# A minibinder for an Aquimarina SusE domain-containing protein

The starting design is a 65-residue minibinder that rests two helices and a strand against its target, a SusE outer membrane protein domain-containing protein from Aquimarina.

Target: MKKSIFIFVMTTLCILTSCEKEDTPIKSSLLSPPKLVLPINNAKRVFLEGLKLKWTPSVSKEKEAVTYRVTIVYTSLTSLEEKFDVGEETSFVFSQKLARRIQQLNDLSILTAGNQVEVLNPVRVFWSVEAIDSKGHVSVSDTYSFTFLETNKN

Starting binder: QKIYFYYDEKGNKRFIKNPDEIQIPKSLLNLLKKAVKEDDEEFQKVYKEVKKSLYKILEEPEKKQ

Co-folded model of the target and the binder:
Amino acid sequence: MKKSIFIFVMTTLCILTSCEKEDTPIKSSLLSPPKLVLPINNAKRVFLEGLKLKWTPSVSKEKEAVTYRVTIVYTSLTSLEEKFDVGEETSFVFSQKLARRIQQLNDLSILTAGNQVEVLNPVRVFWSVEAIDSKGHVSVSDTYSFTFLETNKN
Amino acid sequence: QKIYFYYDEKGNKRFIKNPDEIQIPKSLLNLLKKAVKEDDEEFQKVYKEVKKSLYKILEEPEKKQ
């Protein structure tokens, strides 16, 4: 019994070098960002003294304890940037001192802005919240702003 | 045409005839920049000095000299 062997030589050189590697994992999914609640974004004529900033808590997928840092920015003739660690709280209250400093910086800017016929500059504060878990993961909220009621000192 | 004015310490409106000649000194801005990083006692001291200096700079030339 004779067996026939067929040898097919197919030379197909397919060299496909795909060098697309994405080596930058994003770990933000482990800690959700805080969501700002009050004041609503672009709220107007907010009273600063005793003002309560509120956000919803972040969710840690690893069930780690989460703490928060609030950043408050006011810019006029110069910039004021304050950071406050509030532990596990999901709110922050403007102290009388913080409110007064912002009002006083605003008074100086109005004094110089009054050199123009135009309307007084809008008085605006920007704020955001950073969540930090016990393993050092960080997640940052959107930035909200509001305008505030000027308090007359004179 | 732009009209420039400020409110003096008594709240009276004061018009400025030569606004292009008025500049806020960098020394005052630098004092204020430093003061926002200090405790409240230092901030209040600097705020009062800057405000006083700004009023003098913005005051109309009402005196004969």

The binder's second helix lies along a target helix, with D40 forming salt bridges to the target's R100 and R101, and F43, Y47, V50 and K51 covering Q104, L105 and L108. L32, in the binder's first helix, nestles by the target's L77, while the first strand meets the target loop around G114.

All structures and binding outcomes here are computed, not measured. Each trial is compared with the reference, the best design so far, and replacements carry forward only where stated.

## Trial 1: Y4D, E38W, Y47S

Problem: What do Y4D, E38W and Y47S do to predicted binding?

Solution: They impair it severely. Strand residue Y4 lay against the target's N115 and Q116, E38's backbone bonded to R101, and Y47 covered Q104 and L108. The variant cannot be placed reliably. Losing aromatic surface may matter, but no replacement is isolated.

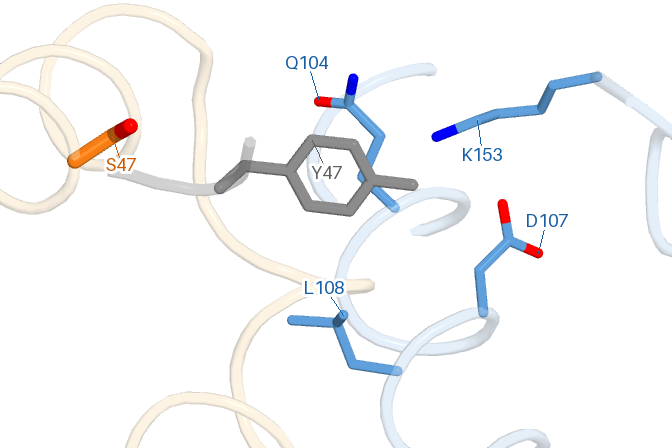
Y47S on the reference pose, with the old side chain gray, the new one orange and target residues Q104, D107 and L108 blue. The close-ups each come from a single predicted structure, whose polar contacts are dashed; the text follows the consensus of the predictions, so the two can differ.

## Trial 2: F43H

Problem: Does F43H raise, lower or preserve predicted binding?

Solution: It lowers it sharply, leaving no dependable pose. The binder's F43 sat against the target's R101, Q104 and L105. Histidine's smaller, polar ring probably suits this largely nonpolar contact poorly.

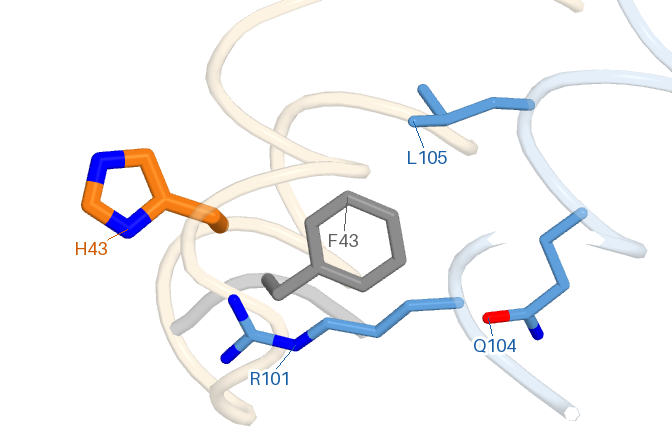
F43H on the reference pose, beside target R101, Q104 and L105.

## Trial 3: I3P

Problem: Up, down or flat: modelled binding after I3P?

Solution: Essentially flat. The binder's I3, in the opening loop, only grazed the target's V117. Proline makes no lasting contact and the binder repositions, but there was apparently little to lose.

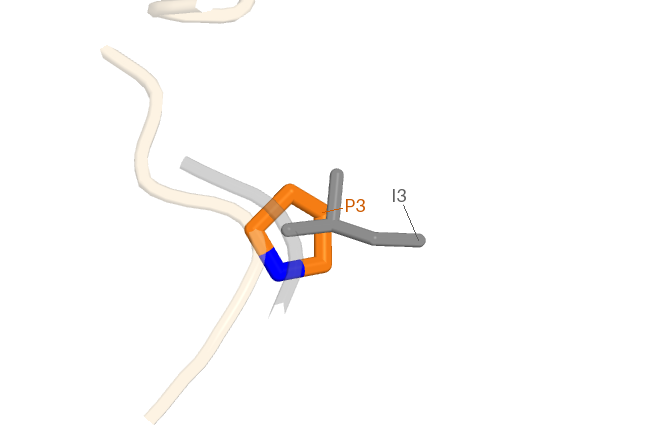
I3P in the new pose, with no target residue near enough to draw.

## Trial 4: E38D, F43M

Problem: In short, what is the expected effect of E38D with F43M?

Solution: Binding is expected to diminish greatly, and the placement becomes uncertain. E38 held the target's R101 through its backbone, which aspartate shares. That suggests the loss of F43's flat ring matters more, though the pair is not separated.

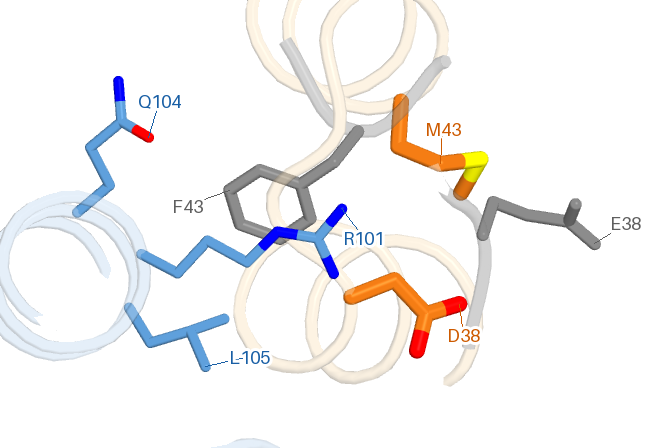
F43M and E38D on the reference pose, near target R101, Q104 and L105.

## Trial 5: E38M

Problem: Does predicted binding survive E38M intact?

Solution: Yes, and it improves, so this becomes the reference. Methionine removes a charge from the loop between the binder's helices and keeps the backbone hydrogen bond to the target's R101, while neighbouring D39 loses its own. These contacts do not explain the gain.

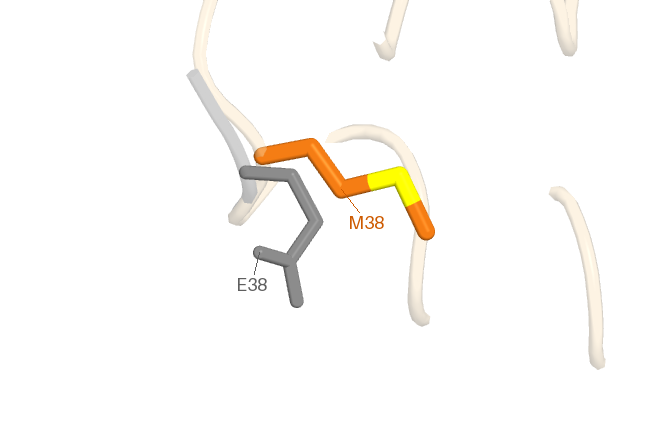
E38M in the new pose, with no target residue within drawing range.

## Trial 6: V36I, P61Y

Problem: How do V36I and P61Y change predicted affinity?

Solution: They raise it, and both join the reference. In the first helix, isoleucine keeps valine's contacts with the target's E82 and R101 and also reaches L80, perhaps filling space better. Position 61 stays off the interface, so any contribution would be indirect. Elsewhere, the binder's I3 gains a backbone bond to G114 and D39 regains R101, while L54 leaves T112.

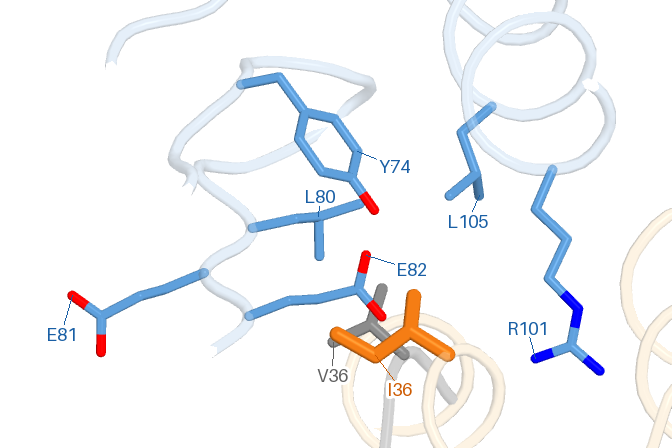
V36I among target L80, E82, R101 and L105.

## Trial 7: F5T

Problem: What does F5T do to modelled binding?

Solution: It impairs it. The binder's F5 lay against the target's T112 and paired with its backbone. Threonine keeps neither contact, the binder moves, and I3 loses G114. The large ring probably helps hold this strand in register.

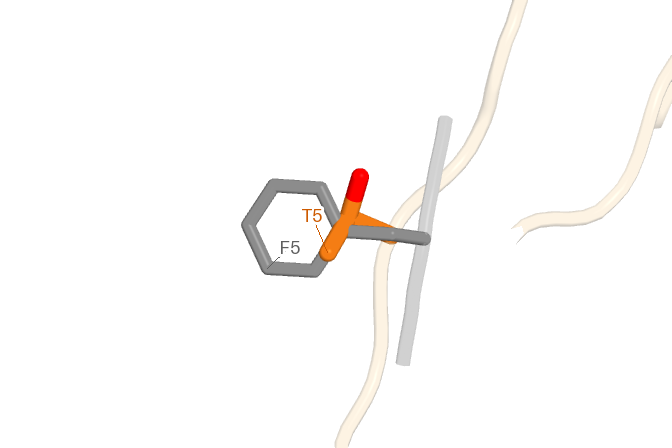
F5T in the new pose, with no target residue close enough to show.

## Trial 8: Y6Q, V50I, L54H

Problem: Do Y6Q, V50I and L54H raise, lower or preserve predicted binding?

Solution: They lower it greatly, with no trustworthy pose. Y6 only brushed the target's I110 and L111, but V50 and L54 pressed against L108, and L54 also against L77. A polar histidine among these leucines is a plausible, unconfirmed cause.

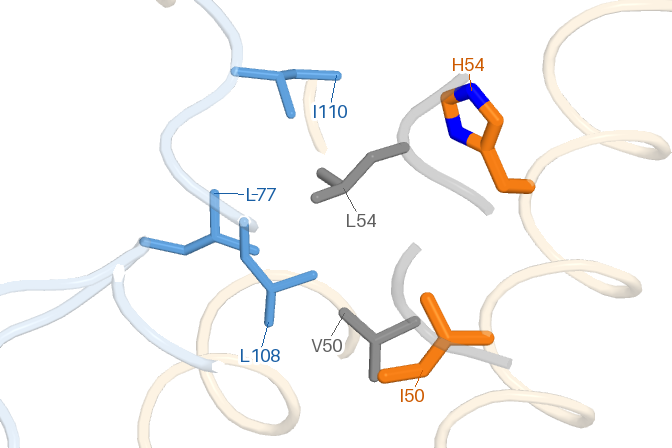
L54H and V50I on the reference pose, near target L77, L108 and I110.

## Trial 9: Q1E, Y47F

Problem: Up, down or flat: computed binding after Q1E and Y47F?

Solution: Far down, without a settled pose. Terminal Q1 skimmed the target's N115, while Y47 covered Q104 and L108 and hydrogen-bonded to D107. Phenylalanine lacks the hydroxyl and glutamate adds a charge, but neither can be singled out.

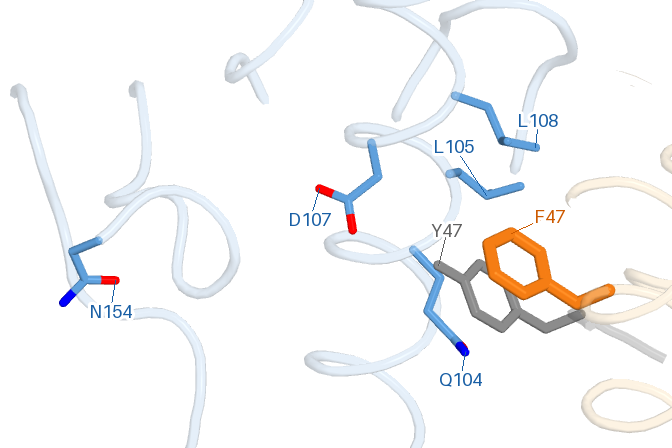
Y47F beside target Q104, D107 and L108.

## Trial 10: Q1S, K37Y, Y47L

Problem: Briefly, what effect is expected from Q1S, K37Y and Y47L?

Solution: Binding is expected to fall steeply, and no reliable complex emerges. Q1 and K37 had only glancing contact with the target's N115 and R101, respectively. Leucine at 47 stays nonpolar but cannot bond to D107. The contacts leave the cause open.

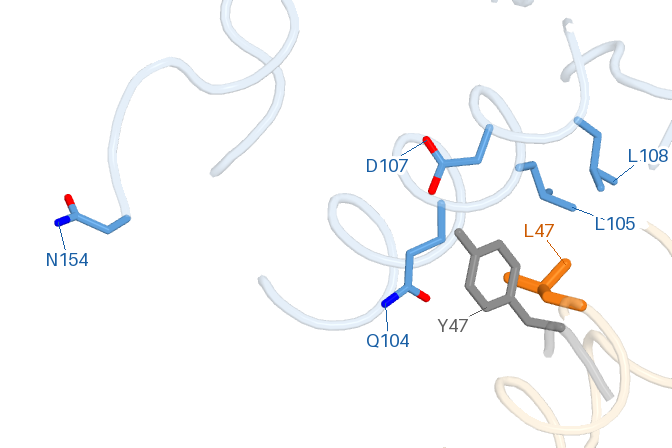
Y47L near target Q104, D107 and L108.

## Trial 11: K2P, I36V

Problem: Does predicted binding survive K2P and I36V intact?

Solution: No, it weakens. Valine gives up the target's L80 and E82 for L105, and position 2 remains peripheral. The binder slides, losing I3's bond to G114. This fits a preference for isoleucine at 36, though the proline could also be responsible.

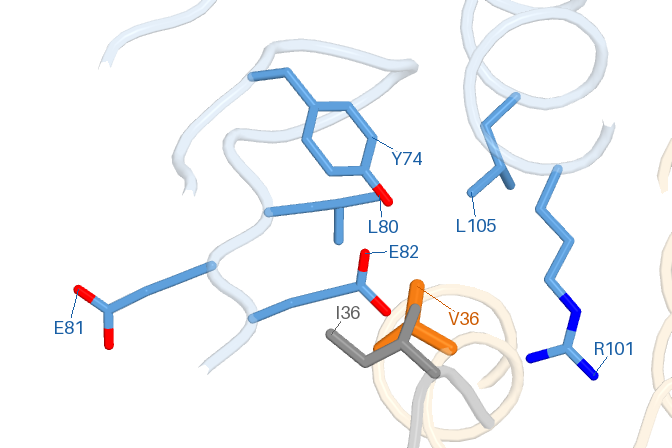
I36V among target L80, E82, R101 and L105.

## Trial 12: I16V, Y47L

Problem: How do I16V and Y47L change predicted affinity?

Solution: They leave it about the same. Shortening I16, in the second strand, drops its contact with the target's L111. Leucine at 47 loses the D107 bond but still covers Q104 and L108. That bond therefore looks dispensable here, and Y47L alone seems unlikely to explain trial 10.

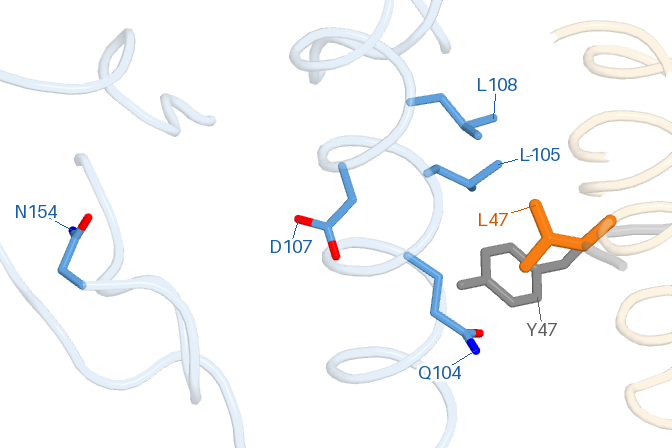
Y47L alongside target Q104, D107 and L108.

## Trial 13: Y4V, F5K, K51H

Problem: What do Y4V, F5K and K51H do to predicted binding?

Solution: They impair it severely, and the binder resettles. Position 4 moves from the target's A113 to I110, and position 5 trades its T112 pairing for a salt bridge with E150. Histidine at 51 loses lysine's salt bridge to D107 and its contact with L108. The new ion pair apparently cannot offset these losses.

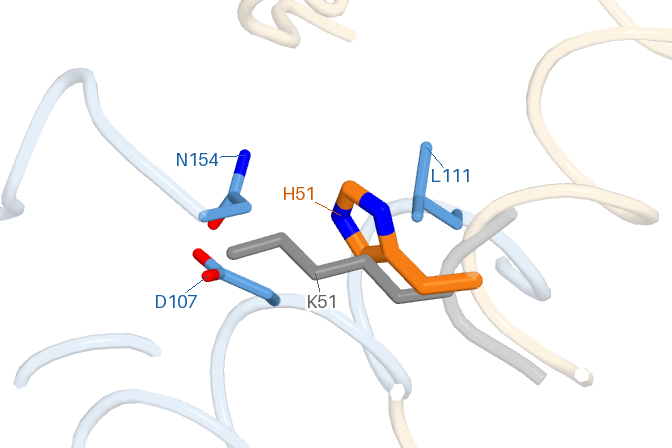
K51H in the new pose, near target D107, L111 and N154.

## Trial 14: K51M, Y55M

Problem: Do K51M and Y55M raise, lower or preserve modelled binding?

Solution: They lower it sharply, and the pose is unresolved. Methionine resembles K51's nonpolar stem but cannot pair with the target's D107, while Y55M removes a ring from I110. Either loss could matter.

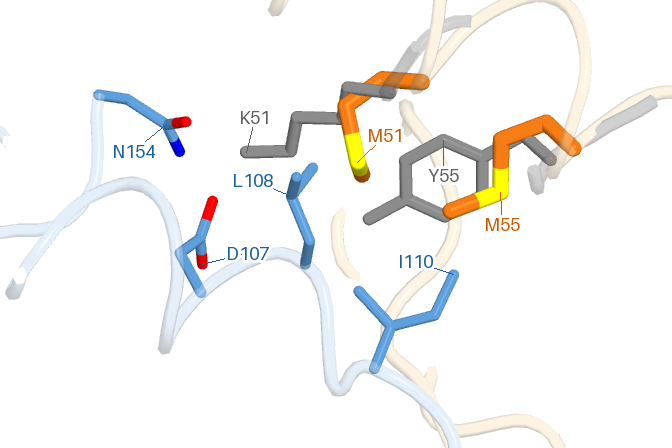
K51M and Y55M on the reference pose, near target D107, L108 and I110.

## Trial 15: I36L, L58I

Problem: Up, down or flat: predicted binding after I36L and L58I?

Solution: Far down, with no credible placement. I36 touched the target's L80 and E82, and L58 touched I110. Both replacements preserve size and hydrophobicity but move a branch point, so shape may be the issue.

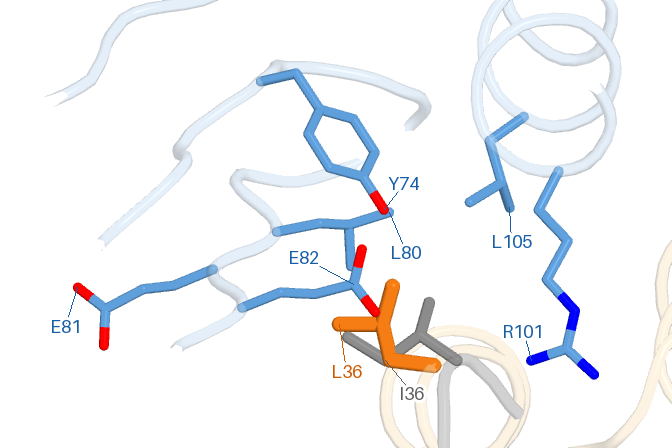
I36L on the reference pose, among target L80, E82 and R101.

## Trial 16: I3V, L32R, Q44R

Problem: What is expected from I3V, L32R and Q44R?

Solution: A large drop in predicted binding, and no firm pose. I3 bonded to the target's G114 through its backbone, which valine retains. The arginines look more suspect: one replaces a leucine against L77 and L108, and the other replaces Q104's hydrogen-bond partner on an already positive face.

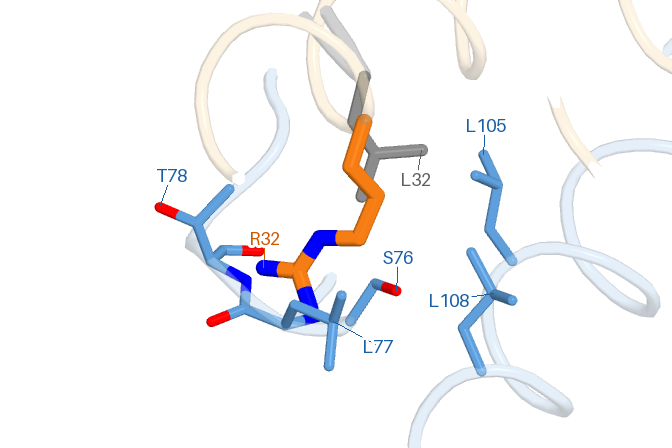
L32R on the reference pose, near target L77, L105 and L108.

## Trial 17: I3V, I36L, V46T

Problem: Does modelled binding survive I3V, I36L and V46T intact?

Solution: No, it weakens greatly, and the binder's position is unclear. V46 made no lasting target contact, and I3's bond used its backbone. Suspicion again falls on leucine at 36, beside the target's L80 and E82, although it is never tested alone.

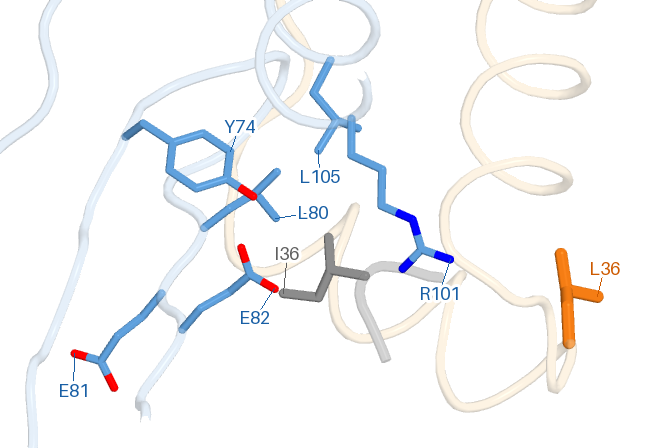
I36L on the reference pose, beside target L80, E82 and R101.

## Trial 18: Q1N, I3V, L54M

Problem: How do Q1N, I3V and L54M change predicted affinity?

Solution: They raise it, and all enter the reference. Position 1 loses its faint contact with the target's N115, V3 keeps the G114 bond, and M54 keeps L77 but leaves L108. Flexible methionine may fit better, yet these contacts do not account for the gain. I3V is evidently tolerated in this combination.

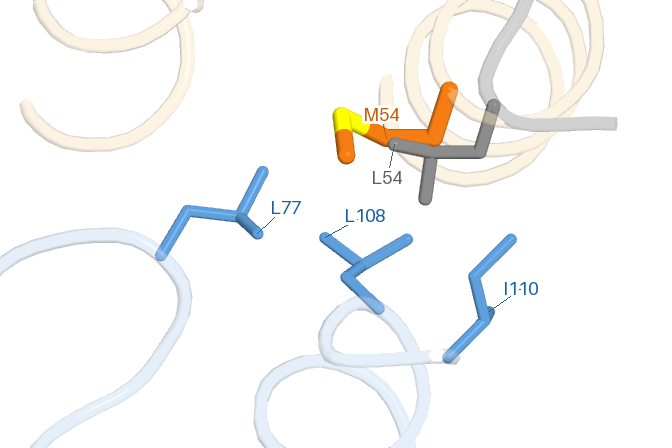
L54M near target L77, L108 and I110.

## The resulting design

The best design carries Q1N, I3V, V36I, E38M, L54M and P61Y. It is predicted to bind far better than the start, with a confidently modelled interface.

Final binder: NKVYFYYDEKGNKRFIKNPDEIQIPKSLLNLLKKAIKMDDEEFQKVYKEVKKSMYKILEEYEKKQ

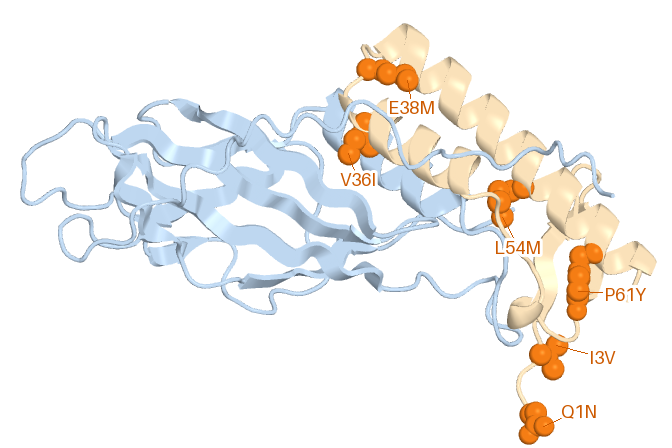
The final complex, with the target pale blue, the binder pale orange and the replaced side chains as orange spheres.

## What this target wants

The predictions favor a nonpolar core against the target's L77, L105 and L108: phenylalanine at binder position 43, leucine at 32, valine at 50 and methionine or leucine at 54. Tyrosine or leucine can serve at 47. At the edges they favor isoleucine at 36, methionine at 38, and F5 holding the strand against T112. Charge is best kept where it has a partner, with D40 facing R100 and R101, and K51 facing D107.

Single replacements argue against histidine at 43 and threonine at 5. Combined trials suggest, less firmly, avoiding polar or charged side chains at 32 and 54, leucine at 36, and loss of the positive charge at 51.